# A minibinder against a PqqD family protein from Chloroflexota

An isoleucine on one strand of this target, a PqqD family protein from Chloroflexota, offers a partner both a backbone for hydrogen bonding and a branched side chain for hydrophobic packing. Around it lie further nonpolar side chains, bordered by arginines and acidic residues. The partner considered here is an 88-residue minibinder.

Target sequence: MNNYPIIHPGLTWRLLDGEAVIVSPVTGEIRVLNQVGAEIWQMVANDFTFAQIVSAITKQYGLSAKEAESDLSNFLVDLEDRGLISWQK

Starting binder sequence: MSKIKRYVEVFEGGRRYRIIFELDDDGEFRVYIRPLDEDEEDSEEDAIDFLAELRERMGARSLRDLILMLARAAFGTEEEFEAFVRAQ

Folding the sequences together gives this model.
Amino acid sequence: MNNYPIIHPGLTWRLLDGEAVIVSPVTGEIRVLNQVGAEIWQMVANDFTFAQIVSAITKQYGLSAKEAESDLSNFLVDLEDRGLISWQK
Amino acid sequence: MSKIKRYVEVFEGGRRYRIIFELDDDGEFRVYIRPLDEDEEDSEEDAIDFLAELRERMGARSLRDLILMLARAAFGTEEEFEAFVRAQ
């Protein structure tokens, strides 16, 4: 099993002015991701693995791999808890 | 903890939506959008279009700023509004 996040099918989302807006079809919940979150969301949408996203964040923001890994993990757990992503089985 | 639910009703481009601000049982604020016209077949894409148009009409710098402007209108006390802001 490849370990990578996937956007839940059926979500509607769009990039608007560097932010990502996400609307749940079941509940109508709105989530707006800031610029950093929107960049990560796009990588998830392009089937990046967890490790690939860590690498991109490390390069772009000058973080250590451990910092990037921790921050990314916390962010993705929050998205998963809100039903916005799941993990590839 | 008491559940908080507030809303505003907004009109733009011939469409009417309710924007709902809710503190759920686990202490998280959530924002929802609902069409008010029951006989319209609004999609989530239509909801996003509406928000983008409303942002431009209200002069908000971003969708996050729009959400905060709407929340300000929806909450009846500064305490509730500031709790929402802290959760964002």

All structures and binding outcomes here are computed, and none has been tested by experiment.

In the starting model, the binder's third strand pairs with the target's backbone at Gly28 and Ile30. Its first helix lies across the target's strands near Thr12, Arg14 and Val23, and its second helix reaches the target's Leu16, Glu19 and Val32. Every substitution is made in the binder, and each trial is compared with the working design, the best found up to that point.

## Aspartate in place of Leu51 and Arg64

Aspartate in place of both Leu51 and Arg64 is predicted to diminish binding sharply. Leu51, in the first helix, packs against the target's Ile30, while Arg64, in the second, only grazes the target's Glu19 and Val32. The variant has no reliable bound arrangement. A carboxylate beside isoleucine and another near glutamate are both plausible liabilities, but their effects cannot be separated. The starting sequence remains the working design.

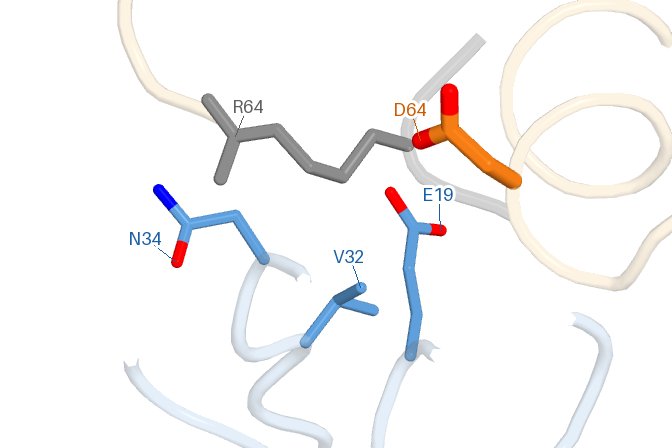
Aspartate in place of Arg64 near the target's Glu19, Val32 and Asn34, with the old side chain gray, the new one orange and the target's residues blue. Here and below, any dashes link polar atoms that lie close in one sampled model; some don't hold up in repeat predictions, and the text doesn't count them.

## Histidine in place of Leu51

With histidine in place of Leu51, predicted binding falls steeply, and the substitution is dropped. The contact with the target's Ile30 gives way to a complex that cannot be modelled with confidence. Since nothing else changes, this position matters in its own right. A flat, polar ring probably fits poorly where leucine supplies an aliphatic surface.

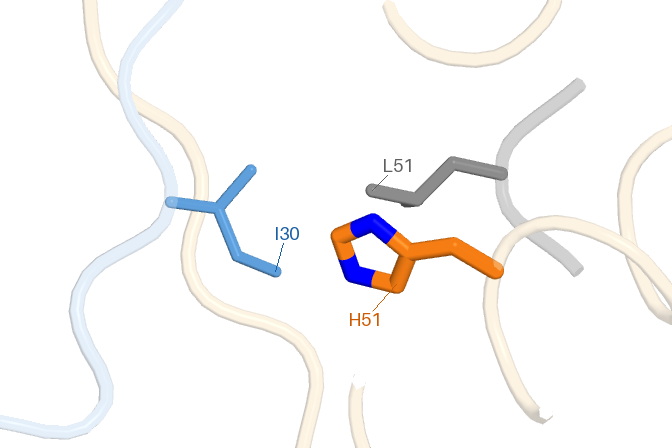
Histidine in place of Leu51, beside the target's Ile30.

## Proline in place of Ile33, asparagine in place of Asp49

Proline in place of Ile33 and asparagine in place of Asp49 are together predicted to diminish binding. Proline still packs against the target's Ile30 but, lacking an amide hydrogen, loses the backbone bond to the target's Gly28. Asparagine reduces a salt bridge with the target's Arg14 to a hydrogen bond. The binder's Arg34 and Glu44 also let go of the target's Thr27 and Pro25, respectively. Either substitution could be responsible, and neither is kept.

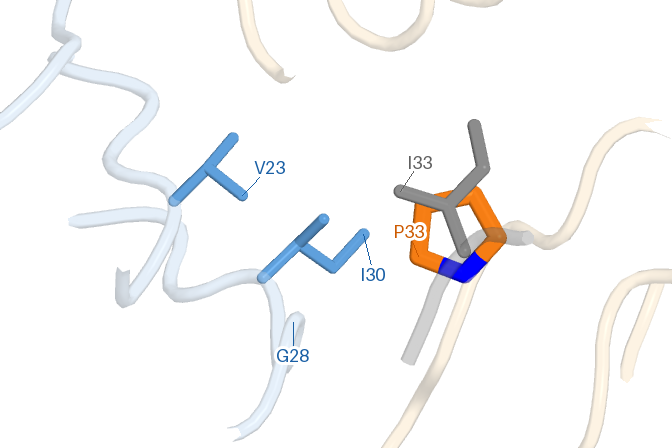
Proline in place of Ile33, with the target's Val23, Gly28 and Ile30.

## Phenylalanine in place of Tyr32, lysine in place of Arg64

Phenylalanine in place of Tyr32, combined with lysine in place of Arg64, is predicted to boost binding. The third-strand ring rests on the target's Thr27, Gly28 and Glu29 with or without its hydroxyl. Where arginine barely reached the target, Lys64 makes a backbone hydrogen bond with its Glu19 and packs against its Val32. Closer seating of the second helix may explain the gain, though neither change is tested alone. Both enter the working design.

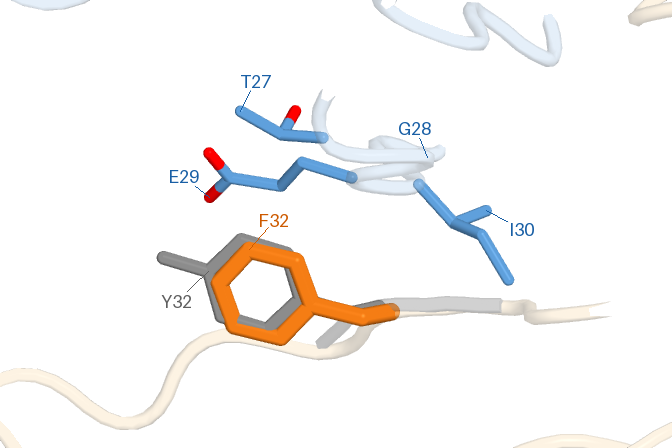
Phenylalanine in place of Tyr32, alongside the target's Thr27, Gly28, Glu29 and Ile30.

## Alanine in place of Ile48, asparagine in place of Asp49

A large drop in predicted binding follows from alanine in place of Ile48 and asparagine in place of Asp49. Ile48 projects from the first helix onto the target's Thr12, Trp13, Arg14, Val21 and Val23, a patch that a methyl group could scarcely cover. No dependable complex emerges, and the pair is set aside. Asn49 allowed a bound model earlier, which casts suspicion on alanine without proving the case.

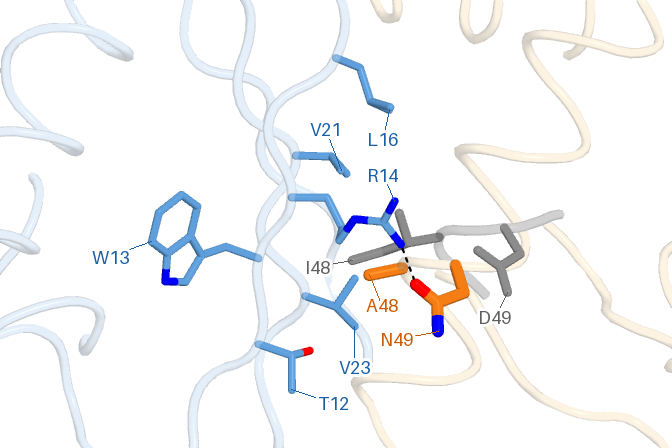
Alanine in place of Ile48 and asparagine in place of Asp49, facing the target's Thr12, Trp13, Arg14, Leu16, Val21 and Val23.

## Tryptophan in place of Ile48, lysine in place of Ser62

Tryptophan in place of Ile48, with lysine in place of Ser62, is expected to diminish binding severely. The binder's placement becomes uncertain, so the working design stands. An indole may be too bulky for the space isoleucine fills against the target's strands. Ser62, a loop residue that just brushes the target's Glu19, could also contribute.

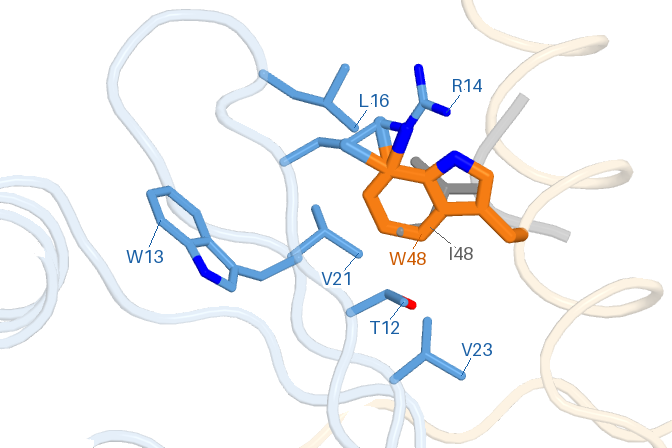
Tryptophan in place of Ile48, with the target's Thr12, Trp13, Arg14, Leu16, Val21 and Val23.

## Glutamate in place of Ile48, glutamine in place of Asp49

Glutamate in place of Ile48 and glutamine in place of Asp49 greatly diminish predicted binding and are discarded. The model yields no trustworthy complex. In the old arrangement, glutamate would bring a charge against the target's Val21 and Val23, while glutamine could not preserve the salt bridge to its Arg14. Smaller, larger and charged replacements for Ile48 have all fared badly, although always alongside another change.

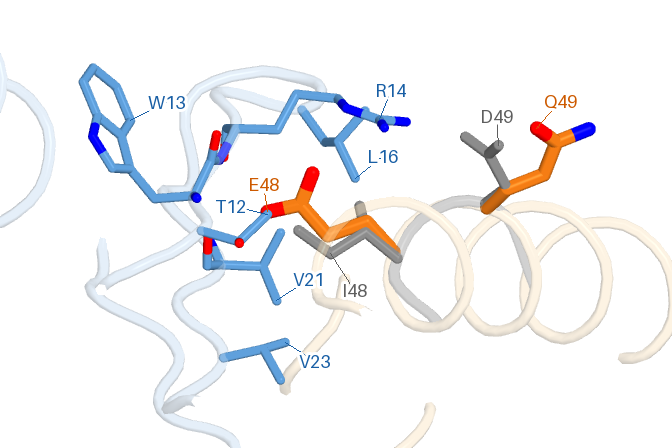
Glutamate in place of Ile48 and glutamine in place of Asp49, overlaid on the earlier pose near the target's Thr12, Trp13, Arg14, Leu16, Val21 and Val23.

## Tyrosine in place of Arg30, lysine in place of Ser62

Predicted binding is much diminished by tyrosine in place of Arg30 and lysine in place of Ser62. The binder's Arg30, on the third strand, packs against the target's Glu29 and forms a salt bridge with it, despite the like charge of the target's Arg31 nearby. Tyrosine cannot supply that ion pair, and no convincing complex forms. Lys62 also featured in an earlier steep loss, so the cause stays open. Neither is retained.

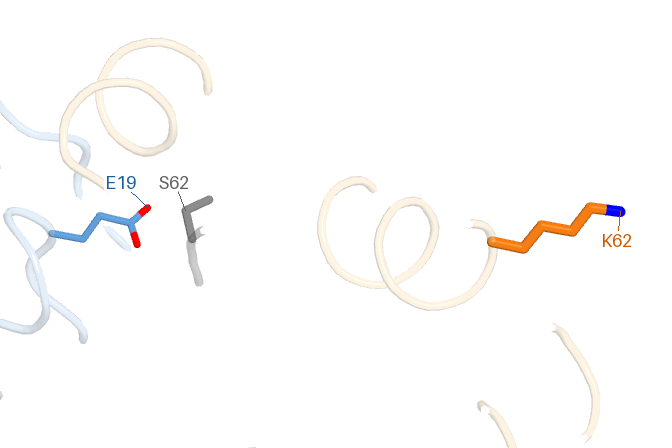
Lysine in place of Ser62, overlaid on the earlier pose beside the target's Glu19.

## Proline in place of Val31, leucine in place of Phe32

Proline in place of Val31, paired with leucine in place of Phe32, is predicted to diminish binding. Locally, little is lost: proline keeps the backbone bond to the target's Ile30 and packs against it, as the binder's Ile67 now does, and leucine covers the same target residues as phenylalanine. Farther off, the binder's Glu45 loses its salt bridge to the target's Arg14, and Lys64 leaves the target's Glu19 and Val32. The altered strand may shift the helices. The working design is unchanged.

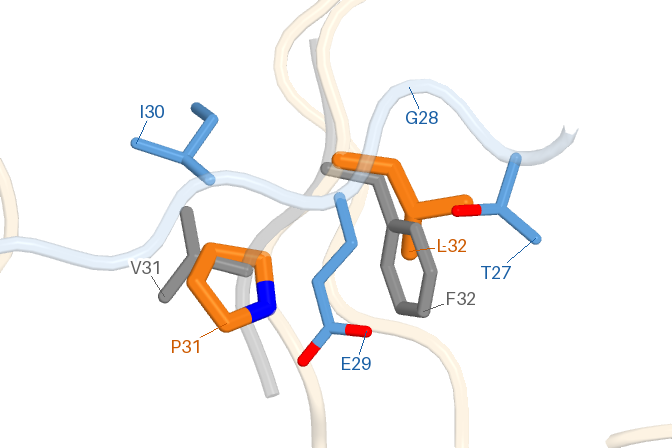
Proline in place of Val31 and leucine in place of Phe32, along the target's Thr27, Gly28, Glu29 and Ile30.

## Alanine in place of Glu44

Alanine in place of Glu44 is predicted to boost binding and joins the working design. Glutamate, in the first helix, lies against the target's Thr12, Val23 and Pro25 without a salt bridge. Alanine keeps the contacts with Thr12 and Val23. The likely benefit is that a carboxylate no longer has to shed water against a largely nonpolar surface.

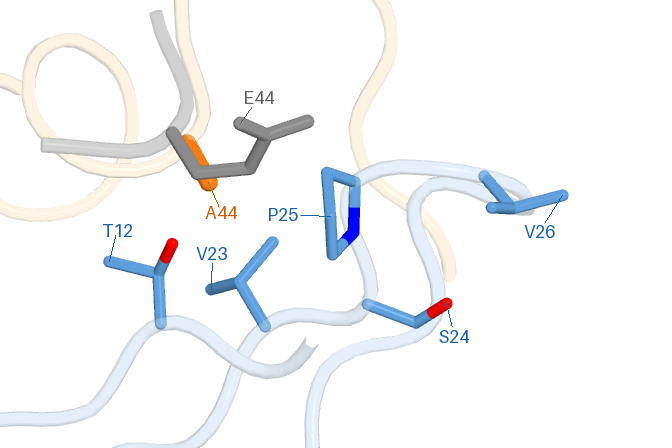
Alanine in place of Glu44, near the target's Thr12, Val23, Ser24, Pro25 and Val26.

## Tyrosine in place of Lys64

Tyrosine in place of Lys64 leaves predicted binding about the same. Both residues make the backbone hydrogen bond with the target's Glu19, which suggests that this interaction needs no positive charge. Lysine stays.

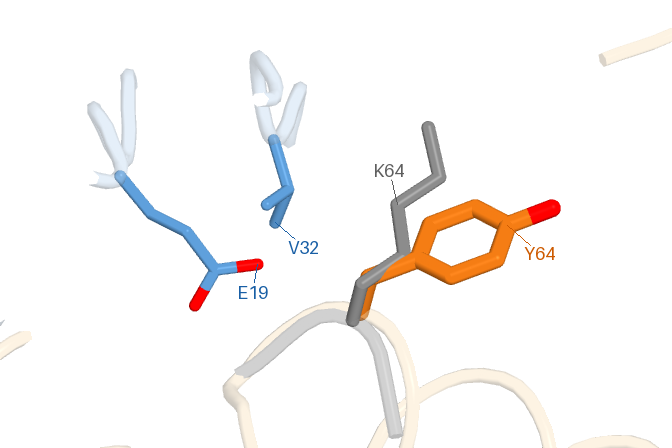
Tyrosine in place of Lys64, beside the target's Glu19 and Val32.

## Asparagine in place of Arg34, valine in place of Asp49

Asparagine in place of Arg34 and valine in place of Asp49 diminish predicted binding. Arginine, on the third strand, hydrogen-bonds to the backbone of the target's Thr27, which the shorter asparagine hardly reaches. Valine gives up the salt bridge to the target's Arg14 and finds no lasting contact instead. Either loss could account for the result, and both original residues remain.

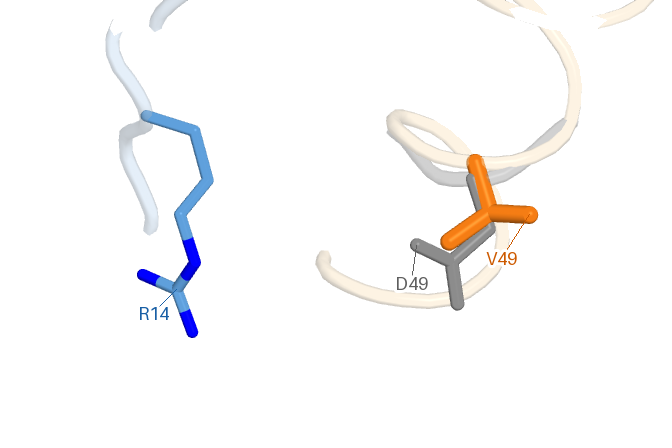
Valine in place of Asp49, near the target's Arg14.

## Leucine in place of Phe32, lysine in place of Leu63

The combination of leucine in place of Phe32 and lysine in place of Leu63 is predicted to diminish binding heavily. Leu63, in the second helix, nestles against the target's Leu16, Val21 and Val32 and makes a backbone hydrogen bond with its Glu19. The variant has no well-defined bound position and is dropped. Because Leu32 preserved its contacts earlier, a charge in this hydrophobic patch is the likelier cause.

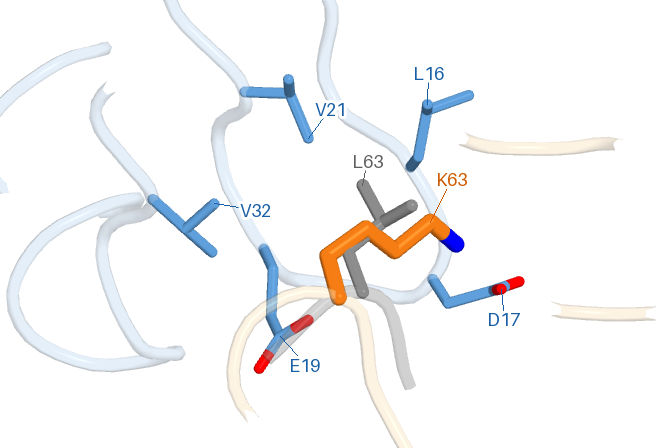
Lysine in place of Leu63, among the target's Leu16, Asp17, Glu19, Val21 and Val32.

## Aspartate in place of Glu28, leucine in place of Val31

Little changes in predicted binding with aspartate in place of Glu28 and leucine in place of Val31, both on the third strand. The shorter acid loses the salt bridge to the target's Arg82. Leucine keeps the backbone bond to the target's Ile30 but not the packing that valine has by now acquired there. Neither lost contact appears essential, and the working design carries on as before.

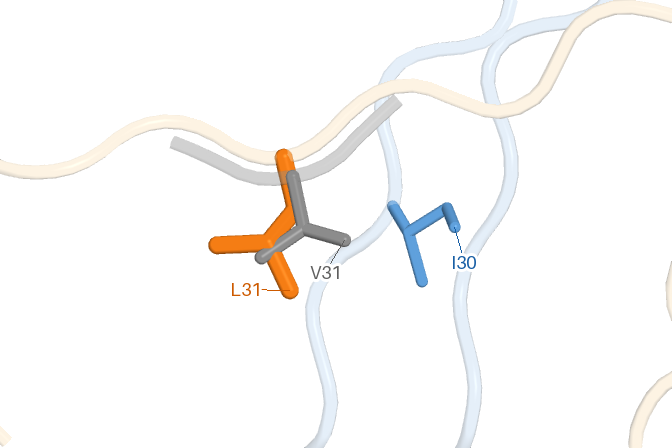
Leucine in place of Val31, next to the target's Ile30.

## Aspartate in place of Glu28, lysine in place of Arg30

Aspartate in place of Glu28, this time with lysine in place of Arg30, has no appreciable effect on predicted binding. The bridge to the target's Arg82 disappears again, as does the packing of the binder's Val31 on the target's Ile30. Lysine rests on the target's Glu29 as arginine does, without its close approach to the like-charged Arg82. These changes may be minor or may cancel. Neither substitution is adopted.

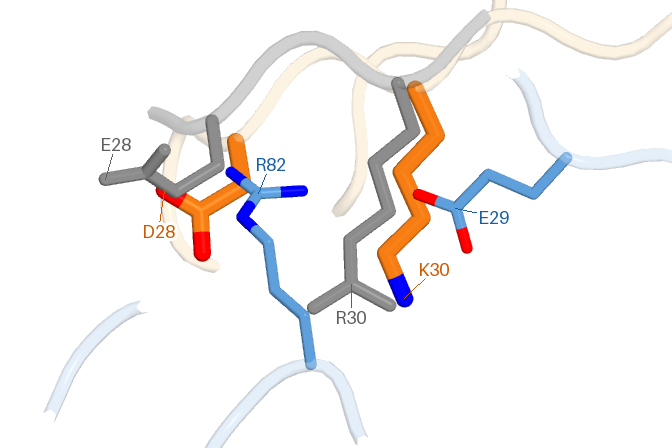
Aspartate in place of Glu28 and lysine in place of Arg30, with the target's Glu29 and Arg82.

## Valine in place of Ile33 and Ala44

Valine in place of both Ile33 and Ala44 is predicted to diminish binding sharply. Val33 keeps the bond to the target's Gly28 and the packing on its Ile30, while Val44 adds the target's Pro25 to alanine's contacts. The only contact lost is the hydrogen bond between the binder's Lys64 and the target's Glu19. Valine suits helices less well than alanine, but the contacts do not explain so large a decline. The pair is discarded.

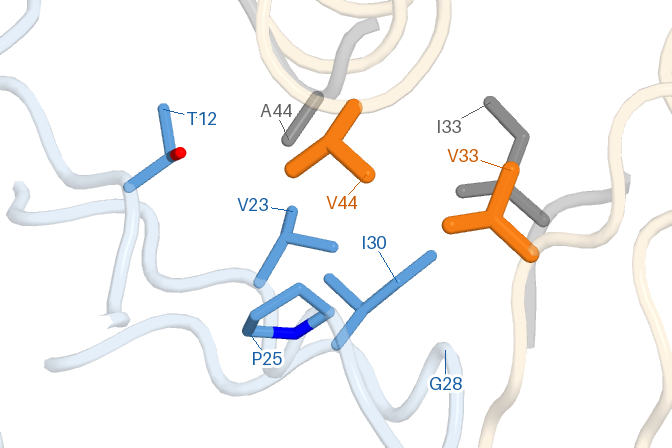
Valine in place of Ile33 and Ala44, with the target's Thr12, Val23, Pro25, Gly28 and Ile30.

## Phenylalanine in place of Ile19, leucine in place of Phe75

Phenylalanine in place of Ile19 and leucine in place of Phe75 boost predicted binding, and both pass into the working design. From the second strand, Phe19 reaches the target's Ile30, which isoleucine did not steadily touch, while the binder's Val31 loses its packing there. Position 75, in a loop, has no stable target contact before or after. The new aromatic contact is the more evident explanation, though Leu75 could act through the binder's fold.

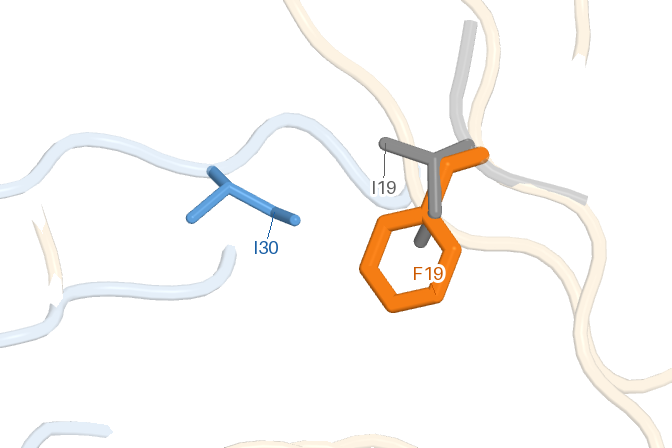
Phenylalanine in place of Ile19, beside the target's Ile30.

## Asparagine in place of Met1, isoleucine in place of Leu63

With asparagine in place of Met1 and isoleucine in place of Leu63, predicted binding holds about level. The terminal residue makes no steady target contact in either form. Ile63 retains the target's Leu16, Val21 and Glu19 but misses its Val32, and the binder's Ile48 slips off Val21. The patch seems to tolerate another aliphatic shape. The working design stays as it is.

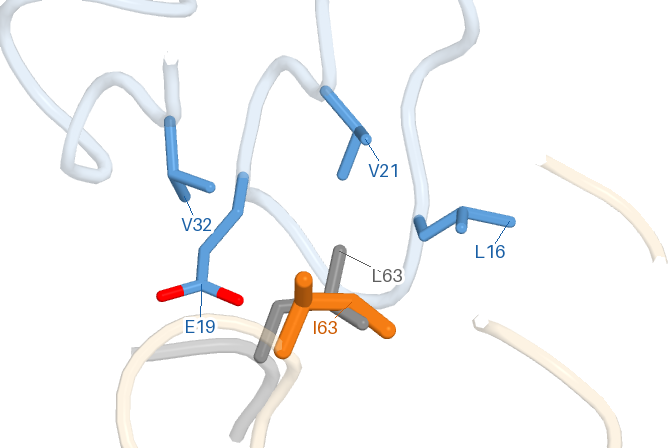
Isoleucine in place of Leu63, with the target's Leu16, Glu19, Val21 and Val32.

## Threonine in place of Ile33, glutamine in place of Ser62

Threonine in place of Ile33, together with glutamine in place of Ser62, brings a steep fall in predicted binding. No reliable complex is found, and neither is kept. Threonine would offer the target's Ile30 a smaller, more polar surface, while glutamine enlarges the loop residue near its Glu19. Every variant at either position has fared poorly, but none isolates the cause.

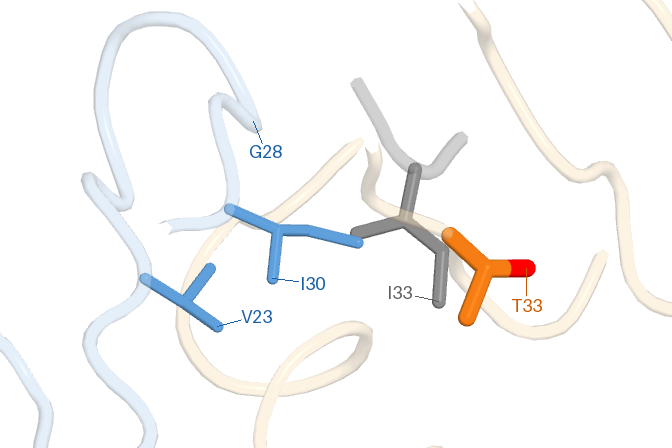
Threonine in place of Ile33, overlaid on the earlier pose near the target's Val23, Gly28 and Ile30.

## The resulting design

The best design overall has phenylalanine in place of Ile19 and Tyr32, alanine in place of Glu44, lysine in place of Arg64 and leucine in place of Phe75. It is predicted to bind far better than the starting design, through a confidently modelled interface.

Final binder sequence: MSKIKRYVEVFEGGRRYRFIFELDDDGEFRVFIRPLDEDEEDSAEDAIDFLAELRERMGARSLKDLILMLARAALGTEEEFEAFVRAQ

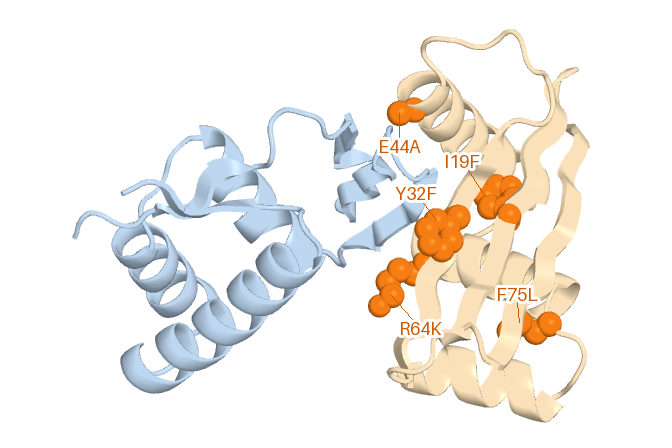
The whole final complex, with the target pale blue, the binder pale orange and the side chains that differ from the start as orange spheres.

## What this target wants from a binder

The predictions favor a binder strand paired with the target's Gly28 and Ile30 through the backbone of positions 33 and 31, with Phe32 lying alongside. They favor hydrophobic cover for the target's Ile30 from Leu51, Ile33 and Phe19, with the clearest evidence for Leu51. On the neighboring strands, they favor medium-sized aliphatic side chains, isoleucine at binder position 48 and leucine or isoleucine at 63, along with a small, uncharged alanine at 44.

Around these nonpolar contacts, the preferred models keep Glu45 and Asp49 against the target's Arg14, Arg55 against its Asp17, Arg34 at its Thr27, and lysine or tyrosine at 64 beside its Glu19. The salt bridge to the target's Arg82 appears dispensable.

The predictions disfavor polar or charged residues at binder positions 48, 51 and 63, large size changes at 48, proline in the pairing strand, replacements for Ile33, loss of the acid at 49 and longer side chains at 62. Most of these cautions come from paired substitutions, so they are less certain than the preferences for leucine over histidine at 51 and alanine over glutamate at 44.